The surface that this nanobody covered on translation initiation factor SUI1, from Pleistophoridae, was mostly helical, with a few loop residues alongside. It mixed acidic side chains with hydrophobic methionine, isoleucine and leucine, and had basic residues nearby.

Target sequence: MSHELTPMDNEKQIHVRIQQIYGKKKVTTITGIEDEMITDILKELRRKLSCGGNLSKDKKVVQLQGDYSFSIGDVLGRMLGDVKIVVHGKK

Starting nanobody sequence: QVQLVESGGGLVQPGRSLRLSCAASGYTSIIFLMAWYRQAPGKQRELVASITYGGSTKYADSVKGRFTISRDNGKNTVYLQMNSLKPEDTAVYYCNVRPGDYWGQGTQVTVSS

In silico complex, binder last:
């Protein structure tokens, strides 16, 4: 119960992480997108970035094929407007 | 700047129908989700229905089978067809669009015999 009131939990945030999965291949994972929009946002991301991608089984996580850490903040910002986007592991 | 203009509310007898409309202007990206909420006096605002850009819908249990949400993506307009209206449906109905969480001014629906 108390963990829901931490500073990180007070604001809706989109989190982006880059993960190396197999060999040198990387994926970009995006969490924090609302359930109702996530399927359509995946479709638009695949179109704008010309990449493959899927949803996790629970439909909470977008996974894009490739490392989009450089561009993803701008793309999501234009699509989602005034939302905080945190790209982890890149500076 | 984003503006939402609702219309179609009014006073009707139980069992009658109303159709609400909400047009969004000034929205330059895709509206991924459009929704209708309602708020009766002294109660919390509740989701009535929502519809995604791809056409998937959700309804509150209290309105299933009576209300139908639809949207026209070319006009950025969402509709709520409200059939078999009951006194319990009396509320201010608000249009909401996301991302951005923009709200309309609300339109009153009153169902009274």
């Amino acid at each position: 119960m108390s963990h829901e009131l931490t500073p990180m939990d007070n604001e809706k945030q989109i989190h982006v992480r880059i993960q190396q999965i197999y060999g040198k291949k990387k994926v970009t994972t995006i969490t924090g997108i609302e359930d109702e929009m996530i399927t359509d946002i995946l479709k638009e991301l695949r179109r704008k970035l010309s990449c493959g991608g899927n949803l996790s089984k629970d439909k909470k996580v977008v996974q894009l094929q490739g490392d989009y850490s450089f561009s993803i903040g701008d793309v999501l910002g234009r699509m989602l407007g005034d939302v905080k986007i945190v790209v982890h592991g890149k500076k | 700047q984003v503006q939402l203009v609702e219309s179609g509310g009014g006073l009707v007898q139980p069992g009658r129908s109303l159709r609400l409309s909400c047009a969004a202007s000034g929205y330059t990206s895709i509206i991924f989700l459009m929704a209708w909420y309602r708020q009766a006096p002294g109660k919390q605002r509740e989701l009535v229905a929502s519809i995604t850009y791809g056409g998937s819908t959700k309804y509150a249990d209290s309105v299933k089978g009576r209300f139908t949400i639809s949207r026209d993506n070319g006009k950025n307009t969402v509709y709520l067809q409200m059939n078999s209206l009951k006194p319990e449906d009396t509320a201010v109905y608000y249009c909401n669009v996301r991302p951005g969480d923009y709200w309309g001014q609300g339109t009153q629906v009153t169902v009274s015999s």

The structures and every effect on binding described here were computational calls, not measurements. Residues are numbered sequentially along each chain rather than by an antibody scheme.

In the starting model, the binder's CDR1 loop laid I30, F32 and L33 against the target's helices. In CDR2, the backbone of G54 hydrogen-bonded to target D40. In CDR3, R98 formed a salt bridge with target E34, while P99 rested on target M37 and L80. Each candidate was made from the current lead, the best design so far, and compared with it. All swaps were in the binder.

## Candidate 1: Y53→N

Modeling suggested that, upon Y53→N in CDR2, the binder lost affinity for the target. The tyrosine had only grazed target D40, and the smaller asparagine did the same, so the contacts did not explain the loss. The starting design remained the current lead.

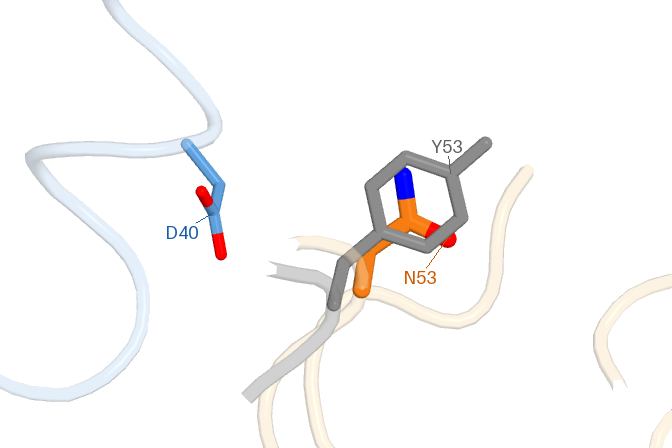
Y53→N beside target D40, with the old side chain in gray, the new one in orange and the target residue in blue. These views use one predicted model apiece and draw its polar contacts as dashes; the description keeps to bonds found in a majority of the models.

## Candidate 2: G54→S

For the binder carrying G54→S in CDR2, predicted association with the target was favored over that of the current lead. Serine kept the backbone hydrogen bond to target D40 and added one from its side chain. A hydroxyl is a good donor to a carboxylate, which probably accounted for the gain, even though binder R98 stopped packing against target E34. The swap was carried forward.

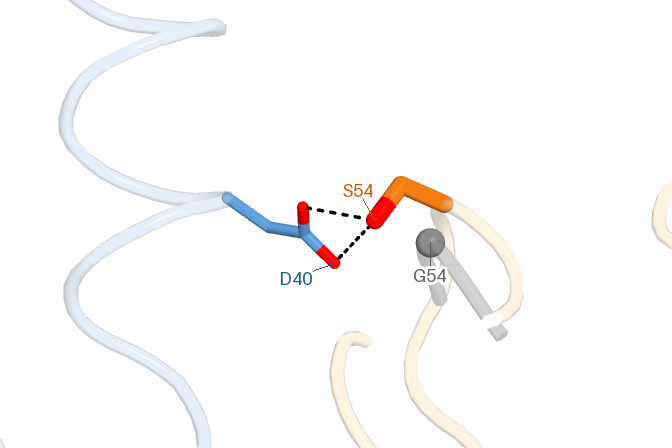
G54→S shown with target D40.

## Candidate 3: F32→M

In models of the complex, the F32→M variant bound far less favorably than the current lead. The CDR1 phenylalanine had spanned target M37, D40, I41, E44 and M79, whereas methionine reached only M37, D40 and I41. Binder I30 also left target E44, which binder Y53 now touched. Methionine is hydrophobic too, but its thin, flexible chain apparently could not replace a broad, rigid ring.

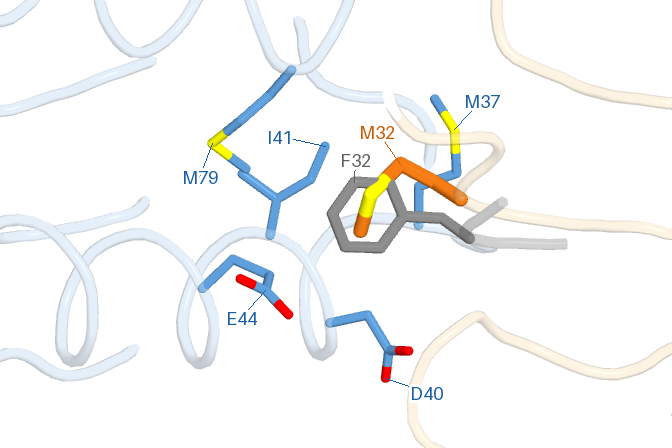
F32→M among target M37, D40, I41, E44 and M79.

## Candidate 4: F32→N

With F32→N, computed binding went down sharply. Of the ring's contacts, asparagine retained only a faint touch on target M37. The pose shifted: binder I30 traded target E44 for a backbone hydrogen bond with target M79, while binder S29 and I31 met target L80 and I41, respectively. These additions evidently could not make up for putting a short polar amide at a largely hydrophobic patch.

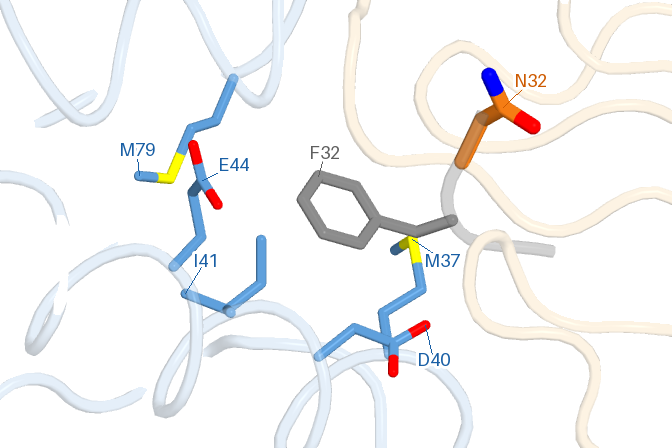
F32→N shown with target M37, D40, I41, E44 and M79.

## Candidate 5: S54→R

The binder bearing S54→R was predicted to stick to the target less well than the current lead. Arginine kept the backbone bond to target D40 and lay against D40 and K43, but gave up serine's side-chain hydrogen bond. It also brought a positive charge close to that target lysine. The lost bond and the repulsion probably outweighed new CDR1 contacts with target M79 and L80.

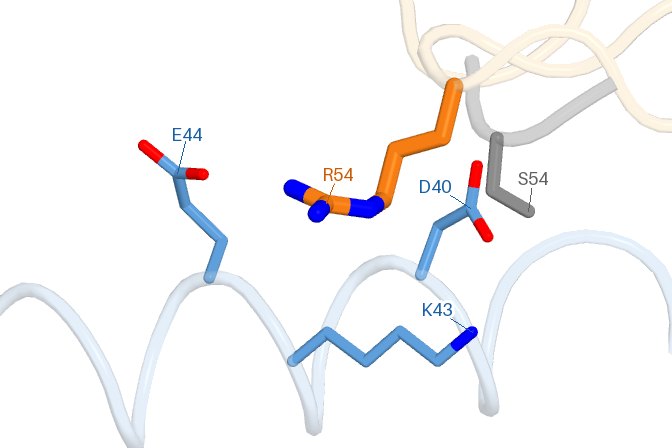
S54→R near target D40, K43 and E44.

## Candidate 6: R98→Q

Modeling suggested that R98→Q in CDR3 cost the binder affinity. In the current lead, the arginine formed salt bridges with target E34 and E36. Glutamine, shorter and uncharged, settled against target M37 instead. The likely lesson was that packing on the methionine was a poor exchange for pairing with the acids.

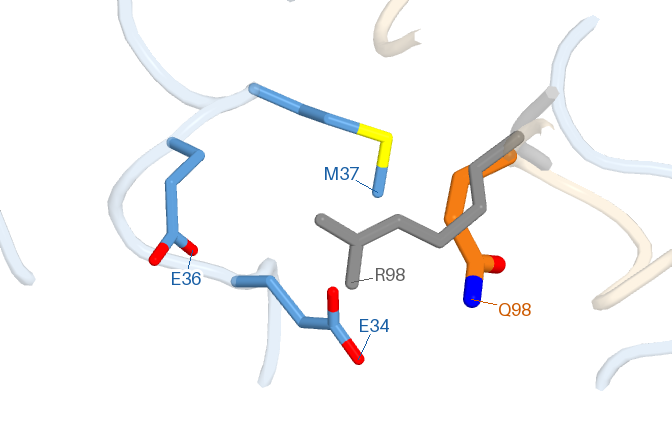
R98→Q beside target E34, E36 and M37.

## Candidate 7: F32→V

In the computed complex, the F32→V variant bound much less favorably than the current lead. Valine held on to target M37 alone, and the pose shifted, bringing binder framework residue W103 against target H3. Like the methionine swap, this suggested that hydrophobicity was not enough here, and that the side chain also needed the reach to cover the patch.

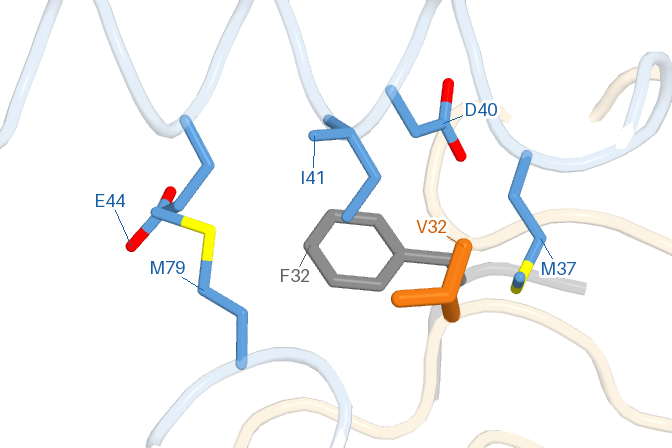
F32→V among target M37, D40, I41, E44 and M79.

## Candidate 8: T52→Y

With T52→Y in CDR2, predicted binding fell steeply. The threonine had hydrogen-bonded to target D40 in the current lead. The variant could not be placed reliably on the target, so its contacts were unknown. One plausible reading was that a large ring did not fit where threonine had sat close to the helix.

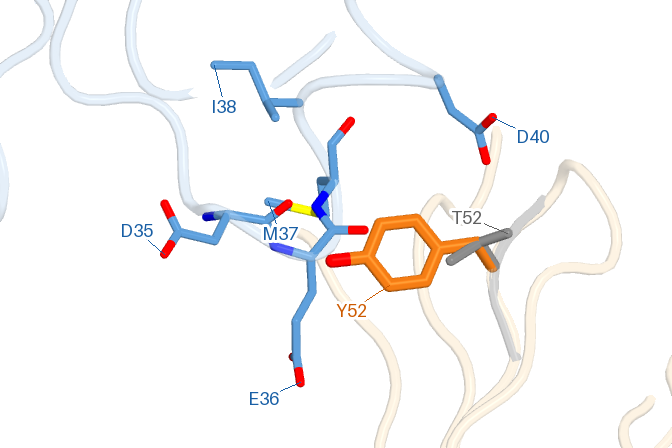
T52→Y, with the variant laid onto the earlier design's pose, near target D35, E36, M37, I38 and D40.

## Candidate 9: Y53→G

The binder bearing Y53→G was expected to hold the target far more weakly than the current lead. The backbone hydrogen bonds from binder positions 53 and 54 to target D40 disappeared, although binder F32 gained contact with target L80. Glycine makes a backbone more flexible, so the tyrosine may have helped keep CDR2 in shape, a role that could also explain the earlier loss with asparagine.

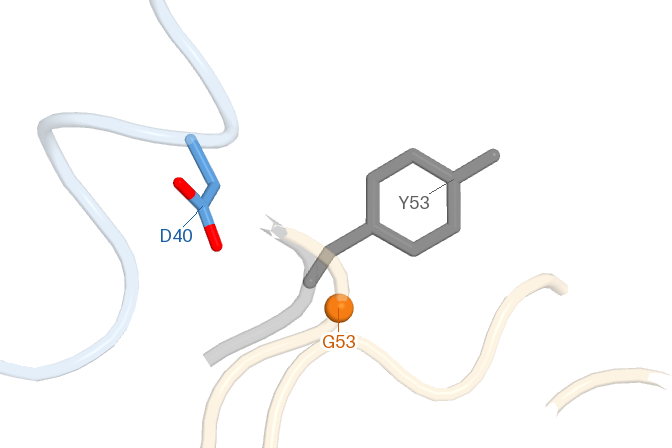
Y53→G beside target D40.

## Candidate 10: I30→E

For the binder carrying I30→E in CDR1, modeled association was disfavored relative to the current lead. Isoleucine had rested on target E44, whereas glutamate, perhaps repelled by that acid, merely brushed target R78. The pose shifted, giving binder T28 a hydrogen bond to target D82 and bringing binder S29 and F32 against target G81 and L80, respectively. In exchange, binder L33 left target E36, and CDR2 lost its backbone bonds to target D40.

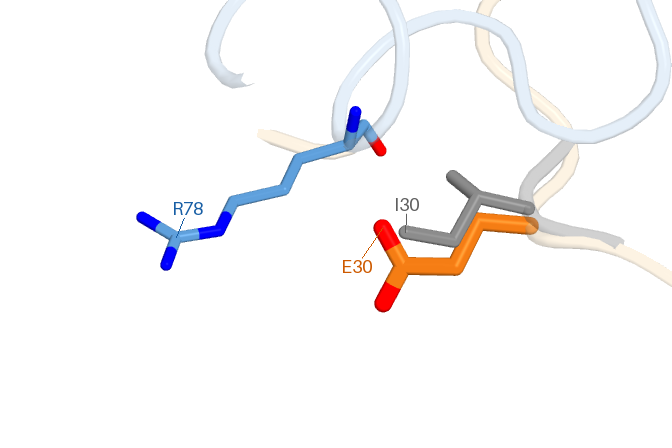
I30→E near target R78, with the old binder laid onto the new pose.

## Candidate 11: I31→P

In models of the complex, the I31→P variant bound more favorably than the current lead. Neither residue at this CDR1 position made a lasting contact with the target, but the neighbors gained some. Binder S29 now lay against target L80 and hydrogen-bonded to the backbone of target G81, while binder I30 formed a backbone-to-backbone bond with target M79. Proline restricts backbone rotation and may have held the loop in a suitable shape. The swap was carried forward alongside G54→S.

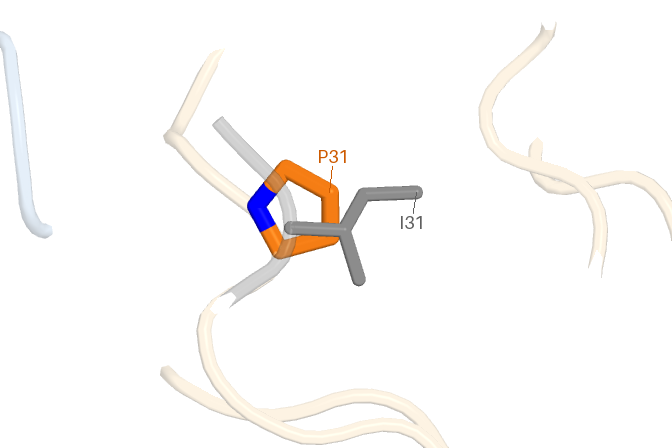
I31→P, with no target residue close enough to be drawn.

## Candidate 12: R98→T

With R98→T, computed binding went down. In the current lead, arginine both leaned on target E34 and formed a salt bridge with it. Threonine did neither and contacted target M37, much as glutamine had. The similar behavior of these neutral residues pointed to the loss of arginine's charge and reach.

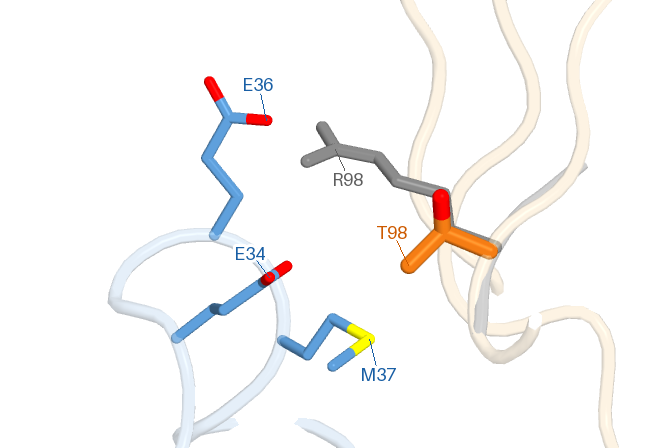
R98→T shown with target E34, E36 and M37.

## Candidate 13: R98→Y

The binder bearing R98→Y was predicted to stick far less well than the current lead. The salt bridge to target E34 was gone, and the nanobody adopted a different pose, in which tyrosine hydrogen-bonded to target E44 and lay against E44 and R78. Those contacts looked reasonable on their own, but apparently did not repay the loss of the earlier arrangement.

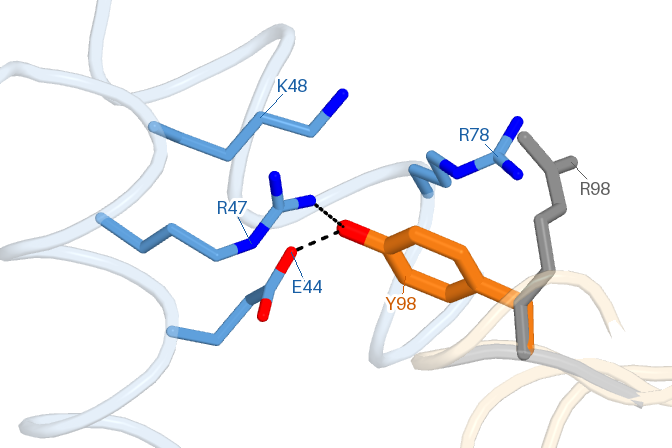
R98→Y near target E44, R47, K48 and R78, with the old binder laid onto the new pose.

## Candidate 14: T52→H

Modeling suggested that, upon T52→H, the binder lost a great deal of affinity. Threonine only skimmed target E36 and D40 in the current lead, yet the histidine variant yielded no trustworthy pose. Taken with the tyrosine result, this suggested limited room at position 52 more than dependence on a particular hydrogen bond.

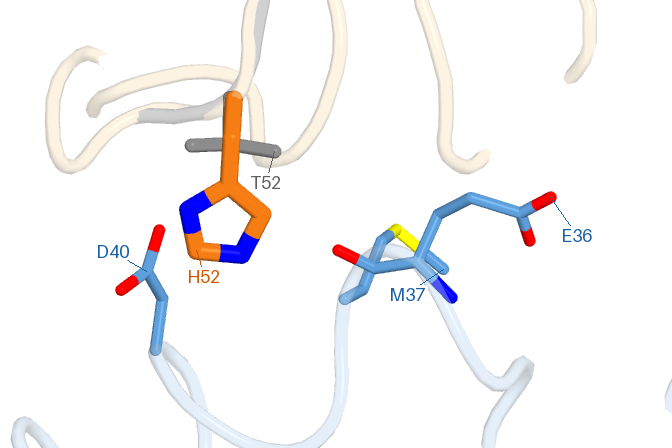
T52→H, with the variant laid onto the earlier design's pose, near target E36, M37 and D40.

## Candidate 15: R98→G

For the binder carrying R98→G, predicted association was strongly disfavored relative to the current lead. Glycine gave up both the packing and the salt bridge with target E34 and hardly reached target M37. Binder S29 also lost its hydrogen bond to target G81. Beyond removing the charge, glycine may have loosened the short CDR3 loop.

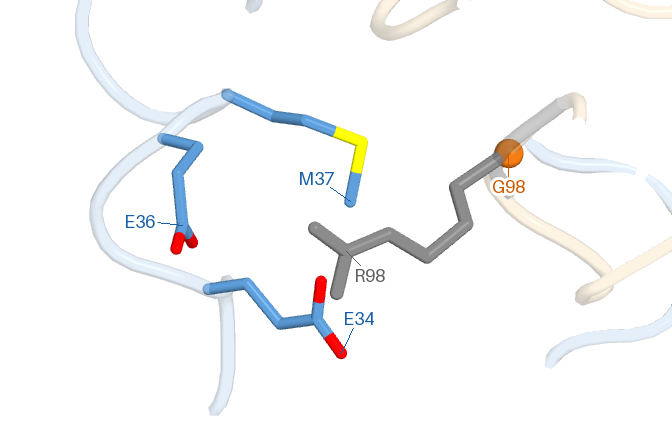
R98→G beside target E34, E36 and M37.

## Candidate 16: R98→F

In the modeled complex, the R98→F variant bound far less favorably than the current lead. The pose shifted, and arginine's hold on target E34 gave way to a glancing contact with target M37. As with tyrosine, bulk seemed to be no substitute for a positive charge facing this acidic edge.

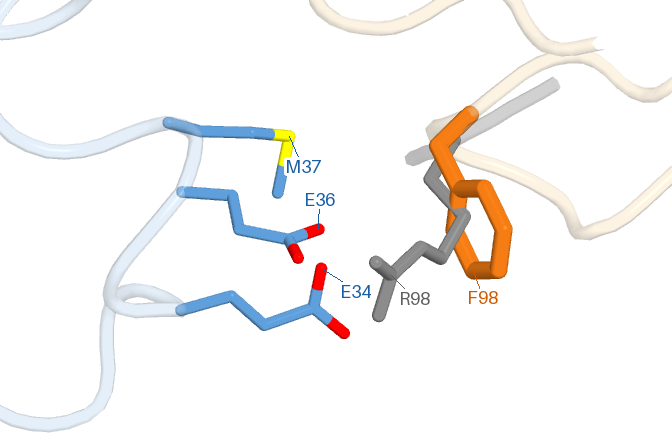
R98→F near target E34, E36 and M37.

## Candidate 17: S54→N

With S54→N, predicted binding dropped. Like serine, asparagine hydrogen-bonded to target D40 through both backbone and side chain. It also packed against that aspartate, and binder R98 gained a salt bridge with target E36. The contacts did not explain the loss, a reminder that more interactions in a model need not mean a better design.

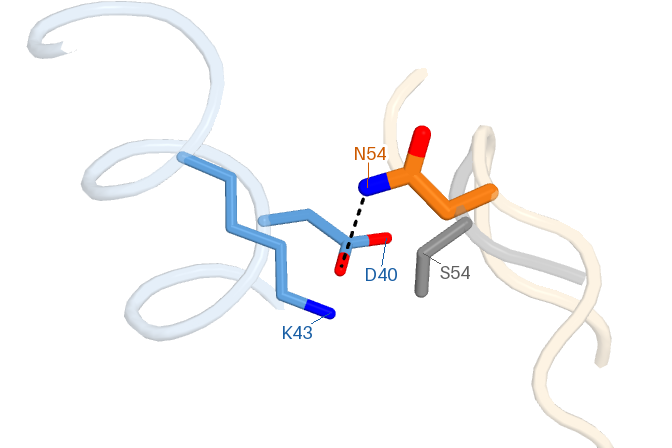
S54→N shown with target D40 and K43.

## Candidate 18: L33→D

The binder bearing L33→D in CDR1 was expected to grip the target much more weakly than the current lead. Leucine had rested against target E36, and no dependable pose emerged for the variant. Aspartate removed hydrophobic surface and would have put a negative charge beside that glutamate, and either change could have been responsible.

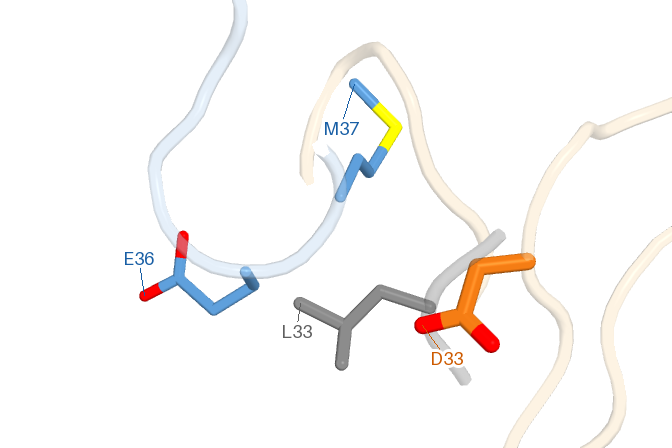
L33→D beside target E36 and M37.

## Candidate 19: S54→Y

Modeling suggested that, upon S54→Y, the binder retained about the same affinity. Tyrosine kept the backbone bond to target D40 but lost serine's side-chain bond. In return, it lay against target D40 and K43 and hydrogen-bonded to target E44. The trade appeared roughly even, and the current lead kept its serine.

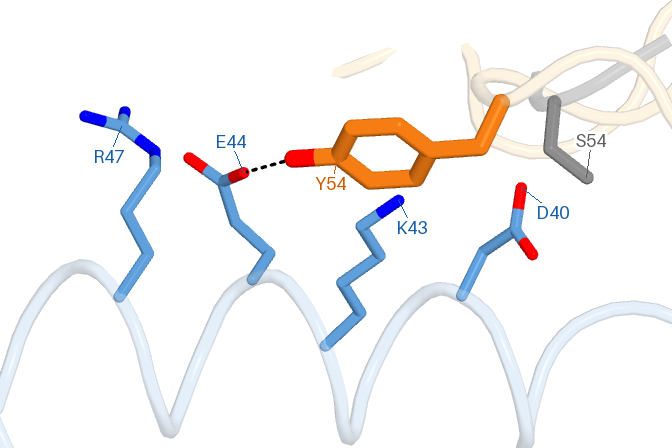
S54→Y among target D40, K43, E44 and R47.

## The final design

The best design overall was candidate 11, which combined G54→S with I31→P and was predicted to bind far better than the starting nanobody.

Final sequence: QVQLVESGGGLVQPGRSLRLSCAASGYTSIPFLMAWYRQAPGKQRELVASITYSGSTKYADSVKGRFTISRDNGKNTVYLQMNSLKPEDTAVYYCNVRPGDYWGQGTQVTVSS

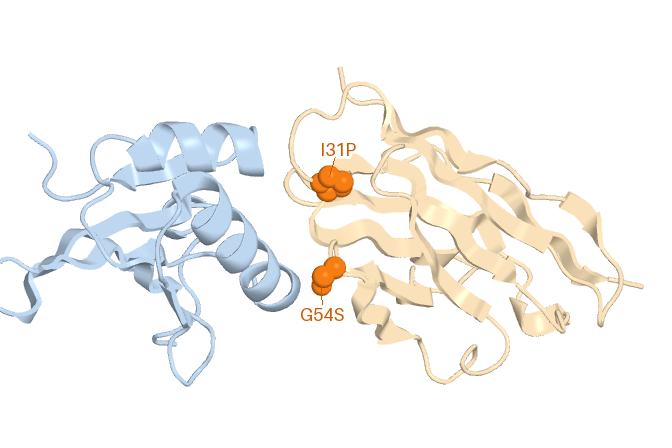
The whole final complex, with the target in pale blue, the binder in pale orange and the changed side chains, P31 and S54, as orange spheres.

## What this target wanted from a binder

In CDR1, the predictions favored a broad hydrophobic ring at binder position 32, where phenylalanine covered target M37, D40, I41, E44, M79 and L80. Methionine, valine and asparagine all fell far short. Hydrophobic I30 and L33 were preferred to acidic replacements, plausibly because they faced target E44 and E36. Proline was favored at position 31, apparently for helping its neighbors meet the target stretch from M79 to G81.

In CDR2, the predictions favored hydrogen bonds to target D40, with a small threonine at binder position 52, tyrosine at 53 and serine at 54. Tyrosine served about equally well at 54, so bulk was tolerated there, but glycine, asparagine and arginine fared worse. In CDR3, they favored a long, positively charged arginine at 98, paired with target E34, over every replacement tried. Binder P99 contacted target L80 but was never varied.

The changes that the predictions argued against were shrinking the binder's side chain at 32, placing acids at 30 or 33, putting rings at 52, using glycine or asparagine at 53, bringing a positive charge near target K43, and removing the charge at 98.